# Mutating a nanobody against a nuclear transport factor 2 family protein

Target, a nuclear transport factor 2 family protein: MYSLILLTIVDNEQCHEHKKRNPTQHIVNINIQSMNEISLNSENYIKIENVIRRYLDILYKGDIDLIEKVFLKEATVNSVTDGKIISIDMVGFRERIATRSSPESSGEKRDDKIIMIDISSPTTAMARVECMILKNHYTDYLSLIKVNEKWGIISKVFHMNPET

Starting nanobody (numbered sequentially, not by an antibody scheme): QVQLVETGGGLVQAGGSLRLSCVASGGDFVIVEMGWFRQAPGKERDFVAGIDIMDGRIYYQDSVKGRFTISRDNAKNTVYLQMNSLKPEDTAVYYCKATIYPFSRRYSLDHVWGRGTLVTVSS

Co-folded model of the target and the binder:
């Protein structure tokens, strides 16, 4: 699958009777396809970044109303706790956010960042984010998919490093 | 079935100290959160302190900050509440609560309560 948009060489084409159209057409076709791929990736990157920033708002502000806008209902939150696997669904995740004080309400300085966004296809991406909460360092790996033209988180896997 | 057993309650004079313990046992599970609530006569059960083991955060009610310290023994499924500088208004039944991940069911969390231990702070 590919998108081809033909760009004609502007102004300099006055000399184009000496150029082979097939080679010029091929170069322009490749450049148009690359520009289309960059544009699609830029659009998806912006959309994914917005999802992730809303995710970070859930954590910092405790904004449970954002959960359904950020996570697919099938999503899970996964970690190793006391040497054992824990995998909870969105009911459990919502409960945990709703029943505890948020970092914002506790007066904590916001300290989060997006480390990497990797888009592998029009429907599949991952992100790595980091944050500090009460001197604990968190690394989140987020897997995202696009369904019905909406990006959402389908999996969170995280690790907490306690303060040193 | 998971059970929580509180110990360490009793009578103490104002300004004194007590240490509560809560041991979780029974069944195949991981503790996700563990903490303490209290209920004074005629009042609703109030949050006191808690440890979220999954994300490593510790929480205190404002009225107990600096006086109470929650901690846990990672090896023993035990949480402690060290209560210092006790006041008569701390008089209540103290309940242990745990949120657990039971391996018998995936993706779900269960809540378990202890039967409570009475703390009386006399003036």
């Amino acid at each position: 699958m590919y998108s081809l948009i033909l760009l004609t060489i502007v102004d300099n084409e006055q000399c184009h009777e000496h150029k082979k159209r097939n080679p010029t057409q091929h170069i322009v076709n490749i450049n148009i396809q690359s520009m289309n791929e960059i544009s699609l990736n830029s659009e998806n990157y912006i959309k994914i970044e917005n999802v992730i920033r809303r995710y970070l708002d859930i954590l910092y502000k405790g904004d449970i109303d954002l959960i359904e806008k950020v996570f697919l209902k099938e999503a899970t939150v996964n970690s190793v706790t006391d040497g054992k696997i824990i995998s909870i669904d969105m009911v459990g995740f919502r409960e945990r956010i709703a029943t505890r004080s948020s970092p914002e309400s506790s007066g904590e300085k916001r300290d989060d960042k997006i480390i990497m966004i990797d888009i592998s296809s029009p429907t599949t991406a991952m992100a790595r984010v980091e944050c500090m909460i009460l001197k604990n360092h968190y690394t989140d790996y987020l897997s995202l998919i696009k369904v019905n033209e909406k990006w959402g988180i389908i999996s969170k896997v995280f690790h907490m490093n306690p303060e040193t | 079935q998971v059970q929580l057993v509180e110990t360490g309650g009793g009578l103490v004079q104002a300004g004194g100290s007590l240490r509560l313990s809560c041991v979780a046992s029974g069944g195949d599970f991981v503790i996700v959160e563990m903490g303490w609530f209290r209920q004074a006569p005629g009042k609703e059960r109030d949050f006191v302190a808690g440890i979220d083991i999954m994300d490593g955060r510790i929480y205190y009610q404002d009225s107990v900050k600096g006086r109470f310290t929650i901690s846990r023994d990672n090896a023993k499924n035990t949480v402690y509440l060290q209560m210092n500088s006790l006041k008569p208004e701390d008089t209540a039944v103290y309940y242990c609560k745990a949120t657990i991940y039971p391996f018998s069911r995936r993706y779900s969390l269960d809540h378990v309560w202890g039967r409570g231990t009475l703390v009386t702070v006399s003036s």

All structures and binding effects here were predicted from computer models, not measured.

## Step 1: E33→Y and Y107→L

The predicted effect of E33→Y with Y107→L was detrimental, so the starting nanobody remained the working design. Binder E33 had formed a salt bridge with target R96, whereas the neutral tyrosine found no stable partner. In CDR3, L107 kept the backbone hydrogen bonds to target S87 and D89 but lost the ring's packing against T76 and D89. Either loss could have been responsible.

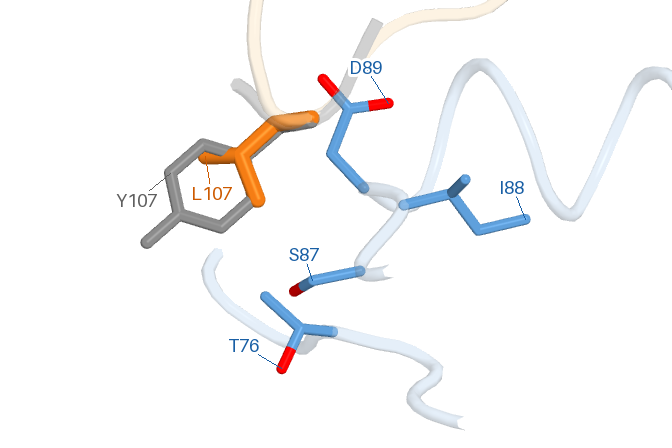
Y107→L beside target T76, S87, I88 and D89, with the old side chain gray, the new one orange and target residues blue. The close-ups each come from a single predicted structure, whose polar contacts are dashed; the text counts only contacts that most of the models share.

## Step 2: I53→T and Y107→H

The I53→T and Y107→H pair seemed to hurt predicted binding and was dropped. In CDR2, the smaller, polar T53 only grazed target T81, where isoleucine had rested. H107 added hydrogen bonds to target S87 but no longer reached T76, and binder D55 lost its salt bridge to target R96. The extra hydrogen bonding apparently did not make up for these losses.

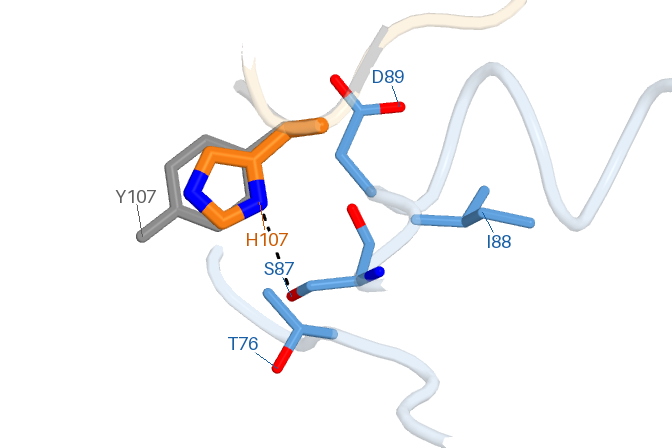
Y107→H near target T76, S87, I88 and D89.

## Step 3: F103→Y and Y107→N

As I read the prediction, F103→Y with Y107→N was a loss for binding, and the working design stayed put. Binder Y103 still lay against target K84 and added a hydrogen bond to the I85 backbone. N107, however, kept only its backbone link to target D89, which made it my likelier suspect.

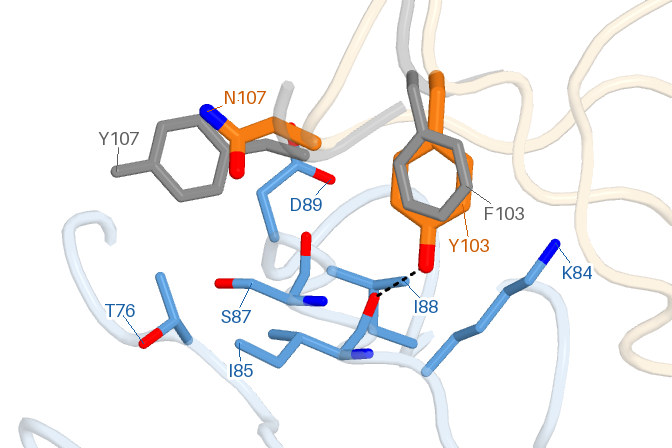
Y107→N and F103→Y with target T76, K84, I85, S87, I88 and D89.

## Step 4: G56→N and Y101→H

Set against the working design, the G56→N and Y101→H variant was predicted to bind less well and was discarded. Binder G56 had made a backbone hydrogen bond to target N136, while asparagine merely brushed M160. In CDR3, the shorter H101 kept target I86 and S87 but lost I88 and the hydrogen bond to the S87 backbone. Tyrosine's reach may have mattered, though CDR2 contacts shifted too.

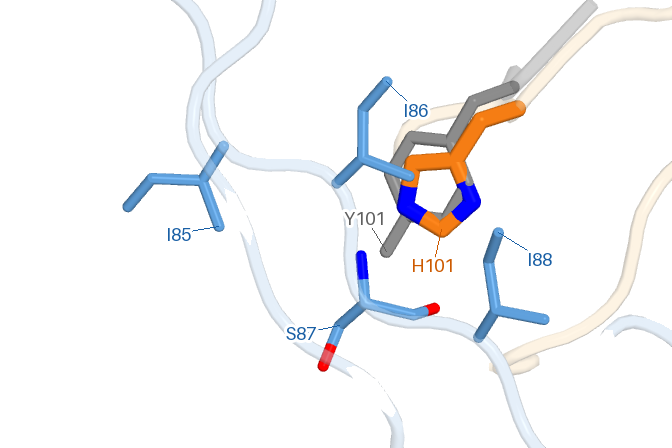
Y101→H alongside target I85, I86, S87 and I88.

## Step 5: D55→L and F103→Y

The computed effect of D55→L with F103→Y was favorable, and this became the working design. Binder position 55 gave up salt bridges to target R96 and R100, kept its backbone hydrogen bond to Y138, and now nestled against Y138 and F158. Those aromatic rings plausibly suited leucine better than a carboxylate, which is costly to strip of water. Y103 again hydrogen-bonded to the target I85 backbone and now leaned on that residue too. It had also been in the unsuccessful step 3, so its own contribution remained uncertain.

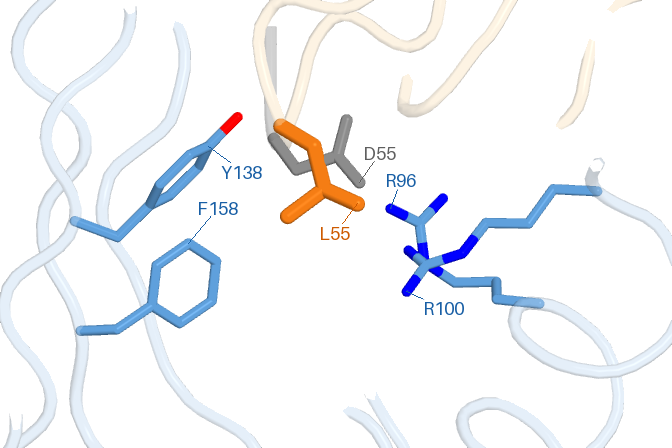
D55→L among target R96, R100, Y138 and F158.

## Step 6: R57→H and Y107→N

Combining R57→H with Y107→N appeared to weaken modelled binding, so neither was kept. Binder H57 traded a salt bridge with target E108 for contacts with I133, L134, N136 and Y138. N107 held its backbone pairing and hydrogen-bonded to target S87, but the ring's packing was gone. Every replacement of Y107 so far had been in a poorer design, hinting that the ring mattered.

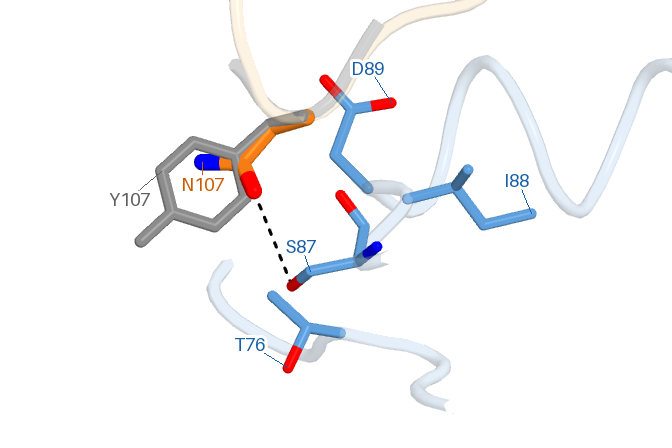
Y107→N next to target T76, S87, I88 and D89.

## Step 7: D28→Y and H111→I

The way I saw it, D28→Y with H111→I was a non-event for predicted binding, and the working design was unchanged. In CDR1, Y28 settled against target K84, which aspartate had only skimmed. In CDR3, I111 lost histidine's hydrogen bond and packing with target E95. The effects may have cancelled, or both may have been small.

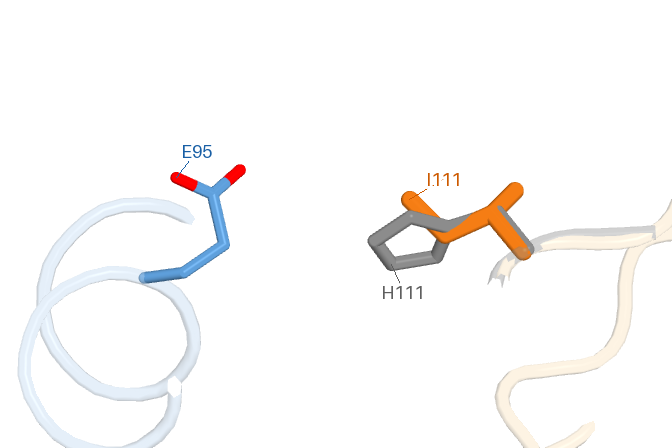
H111→I near target E95.

## Step 8: V30→T and S108→K

The V30→T and S108→K variant was predicted to bind better than the working design and replaced it. Binder S108 had lacked a steady partner, but lysine reached target D89 and formed a salt bridge. In CDR1, T30 kept valine's contact with target I86 while losing T81 and K84. The new charge pair looked like the more probable benefit, although it was never tested alone.

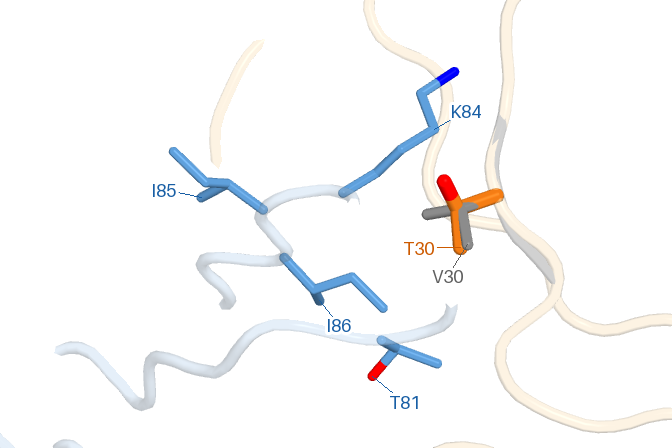
V30→T beside target T81, K84, I85 and I86.

## Step 9: Y103→E and Y107→D

The predicted effect of Y103→E with Y107→D was severely detrimental, and both tyrosines stayed. Binder E103 hardly met target K84, despite their opposite charges, and lost I85. D107 lost the backbone pairing with target S87 and D89, and binder K108's salt bridge disappeared as well. Removing both rings and putting an acid near target D89 probably loosened CDR3 from this strand.

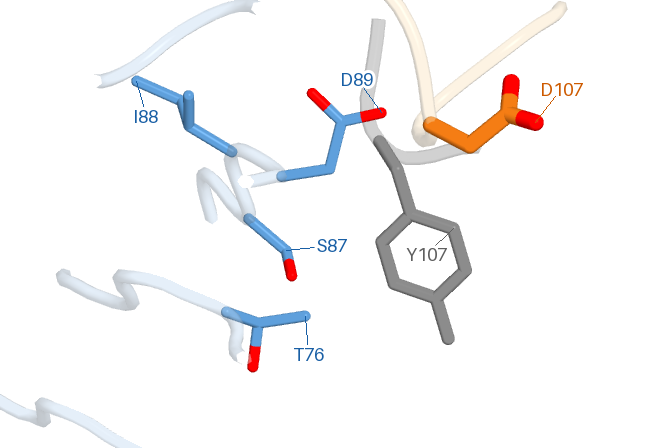
Y107→D with target T76, S87, I88 and D89.

## Step 10: I53→V and R57→L

The I53→V and R57→L pair seemed to help predicted binding and was carried forward. Binder R57 had been sitting close to the similarly charged target R100. Leucine removed that likely repulsion while keeping the contact with I133. V53 fitted against target T81, which isoleucine by then scarcely reached, and binder V32 picked up target R96. Either mutation could have supplied the gain.

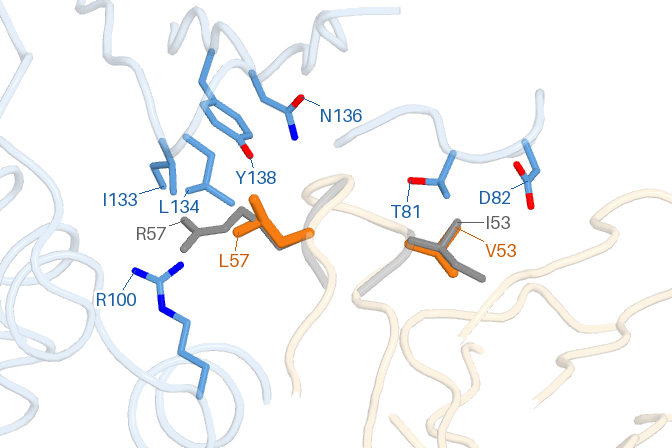
R57→L and I53→V with target T81, D82, R100, I133, L134, N136 and Y138.

## Step 11: L57→I and Y101→R

To my eye, L57→I with Y101→R was a large loss for predicted binding, and it was not kept. Binder I57 shifted from target I133 to L134. R101 retained S87 but lost I86 and the hydrogen bond to the S87 backbone, while binder D28 and Y103 both let go of target K84. As in step 4, tyrosine seemed the better match for this partly hydrophobic strand.

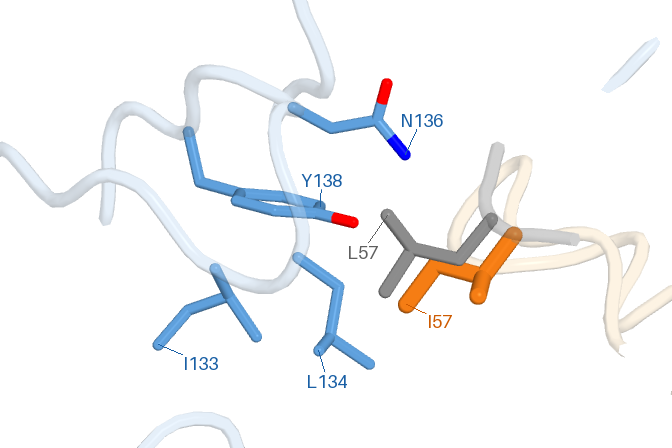
L57→I near target I133, L134, N136 and Y138.

## Step 12: D52→N and Y103→T

Compared with the working design, the D52→N and Y103→T variant had far inferior predicted binding and was discarded. It could not be placed reliably on the target, so its contacts were unknown. The mutations removed the charge that binder D52 paired with target R96 and the ring that covered K84 and I85, and either might have mattered.

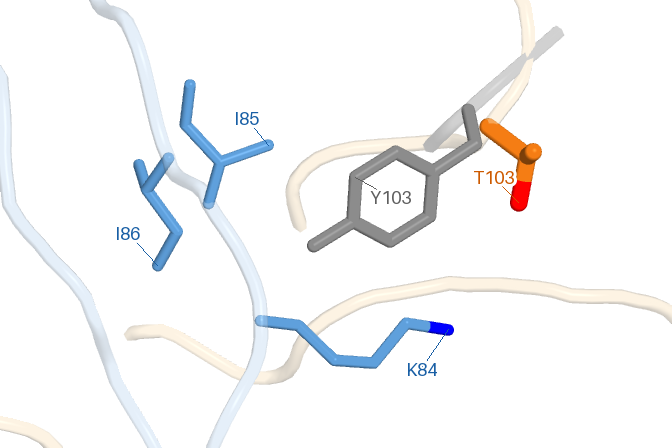
Y103→T, overlaid on the earlier design's pose, beside target K84, I85 and I86.

## Step 13: V32→T and L109→N

The modelled effect of V32→T with L109→N was strongly detrimental, so the working design stood. Again, no trustworthy binding position emerged. Binder V32 had rested against target R96, and L109 against I88, G92 and R96. Polar replacements presumably suited this snug patch between strand and helix poorly.

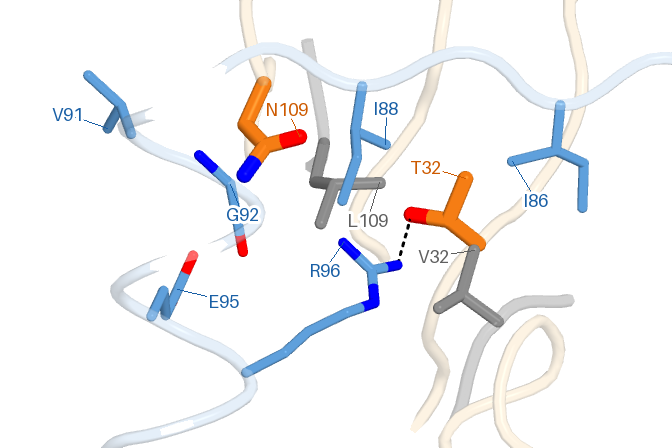
L109→N and V32→T with target I86, I88, V91, G92, E95 and R96.

## Step 14: L55→E and K108→Q

Together, L55→E and K108→Q appeared to hurt predicted binding badly and were dropped. Binder E55 restored salt bridges to target R96 and R100 and still touched Y138 and F158, but lost the backbone hydrogen bond to N136. Neutral Q108 gave up the salt bridge to target D89. This fitted steps 5 and 8: an acid beside the aromatics seemed unhelpful, and a positive charge near D89 useful.

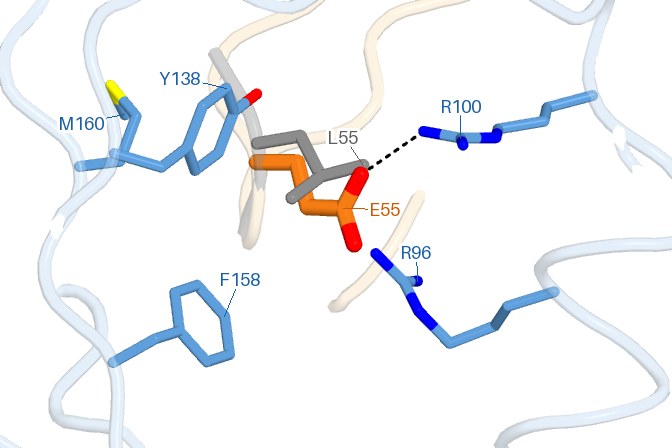
L55→E among target R96, R100, Y138, F158 and M160.

## Step 15: T30→P and Y101→W

I took T30→P with Y101→W as a major loss for predicted binding, and neither went forward. The model offered no dependable complex to inspect. Binder T30 had touched target T81 and I86, and Y101 had touched I86 and S87. Proline might have distorted CDR1, while tryptophan is bulkier than tyrosine and lacks its hydroxyl.

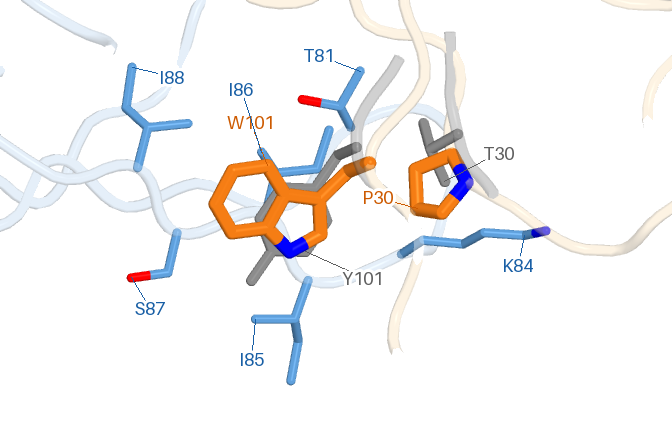
Y101→W and T30→P with target T81, K84, I85, I86, S87 and I88.

## Step 16: L55→F and K108→R

Next to the working design, the L55→F and K108→R variant was predicted to be inferior and was set aside. Binder R108 preserved the salt bridge to target D89 and also reached V91. F55 kept its backbone hydrogen bonds but moved from target F158 toward R96 and R100. Meanwhile, binder M54 lost target I86 and R96, and L57 lost I133, so the larger ring may have displaced its CDR2 neighbors.

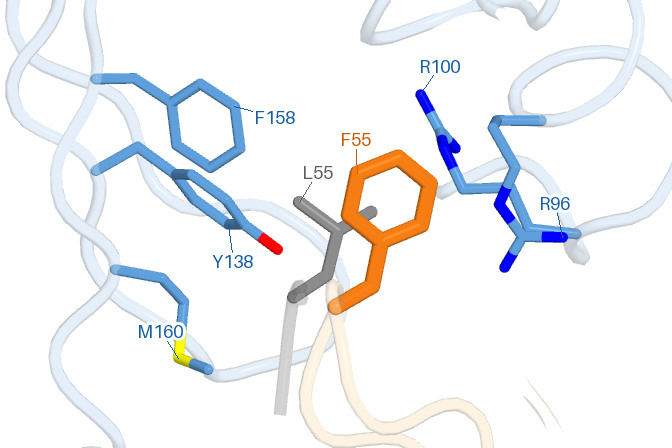
L55→F among target R96, R100, Y138, F158 and M160.

## What this target wants from a binder

The best design came from step 10 and was predicted to bind far better than the start, with a confidently modelled interface. It carried V30→T, I53→V, D55→L, R57→L, F103→Y and S108→K.

Final nanobody: QVQLVETGGGLVQAGGSLRLSCVASGGDFTIVEMGWFRQAPGKERDFVAGIDVMLGLIYYQDSVKGRFTISRDNAKNTVYLQMNSLKPEDTAVYYCKATIYPYSRRYKLDHVWGRGTLVTVSS

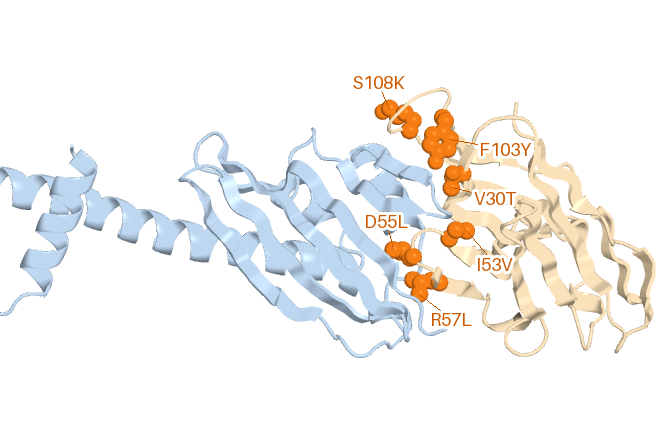
The whole final complex, with the target pale blue, the binder pale orange and side chains that differ from the start as orange spheres.

Mutations always came in pairs, so preferences at single positions are inferences. Along target K84 to D89, the predictions favored tyrosines at binder 101, 103 and 107, combining ring packing with hydrogen bonds to the target backbone. They also favored lysine at 108, opposite target D89.

In CDR2, they favored moderately sized aliphatic side chains: V53 against target T81, L55 against Y138 and F158, and L57 against I133. Around target R96, they favored keeping the binder's acidic E33 and D52 together with its nonpolar V32 and L109.

The things to avoid, going by these predictions, were replacing the CDR3 tyrosines, putting an acid or a bulky ring at binder 55, leaving a positive charge at 57 near target R100, and making 32 and 109 polar.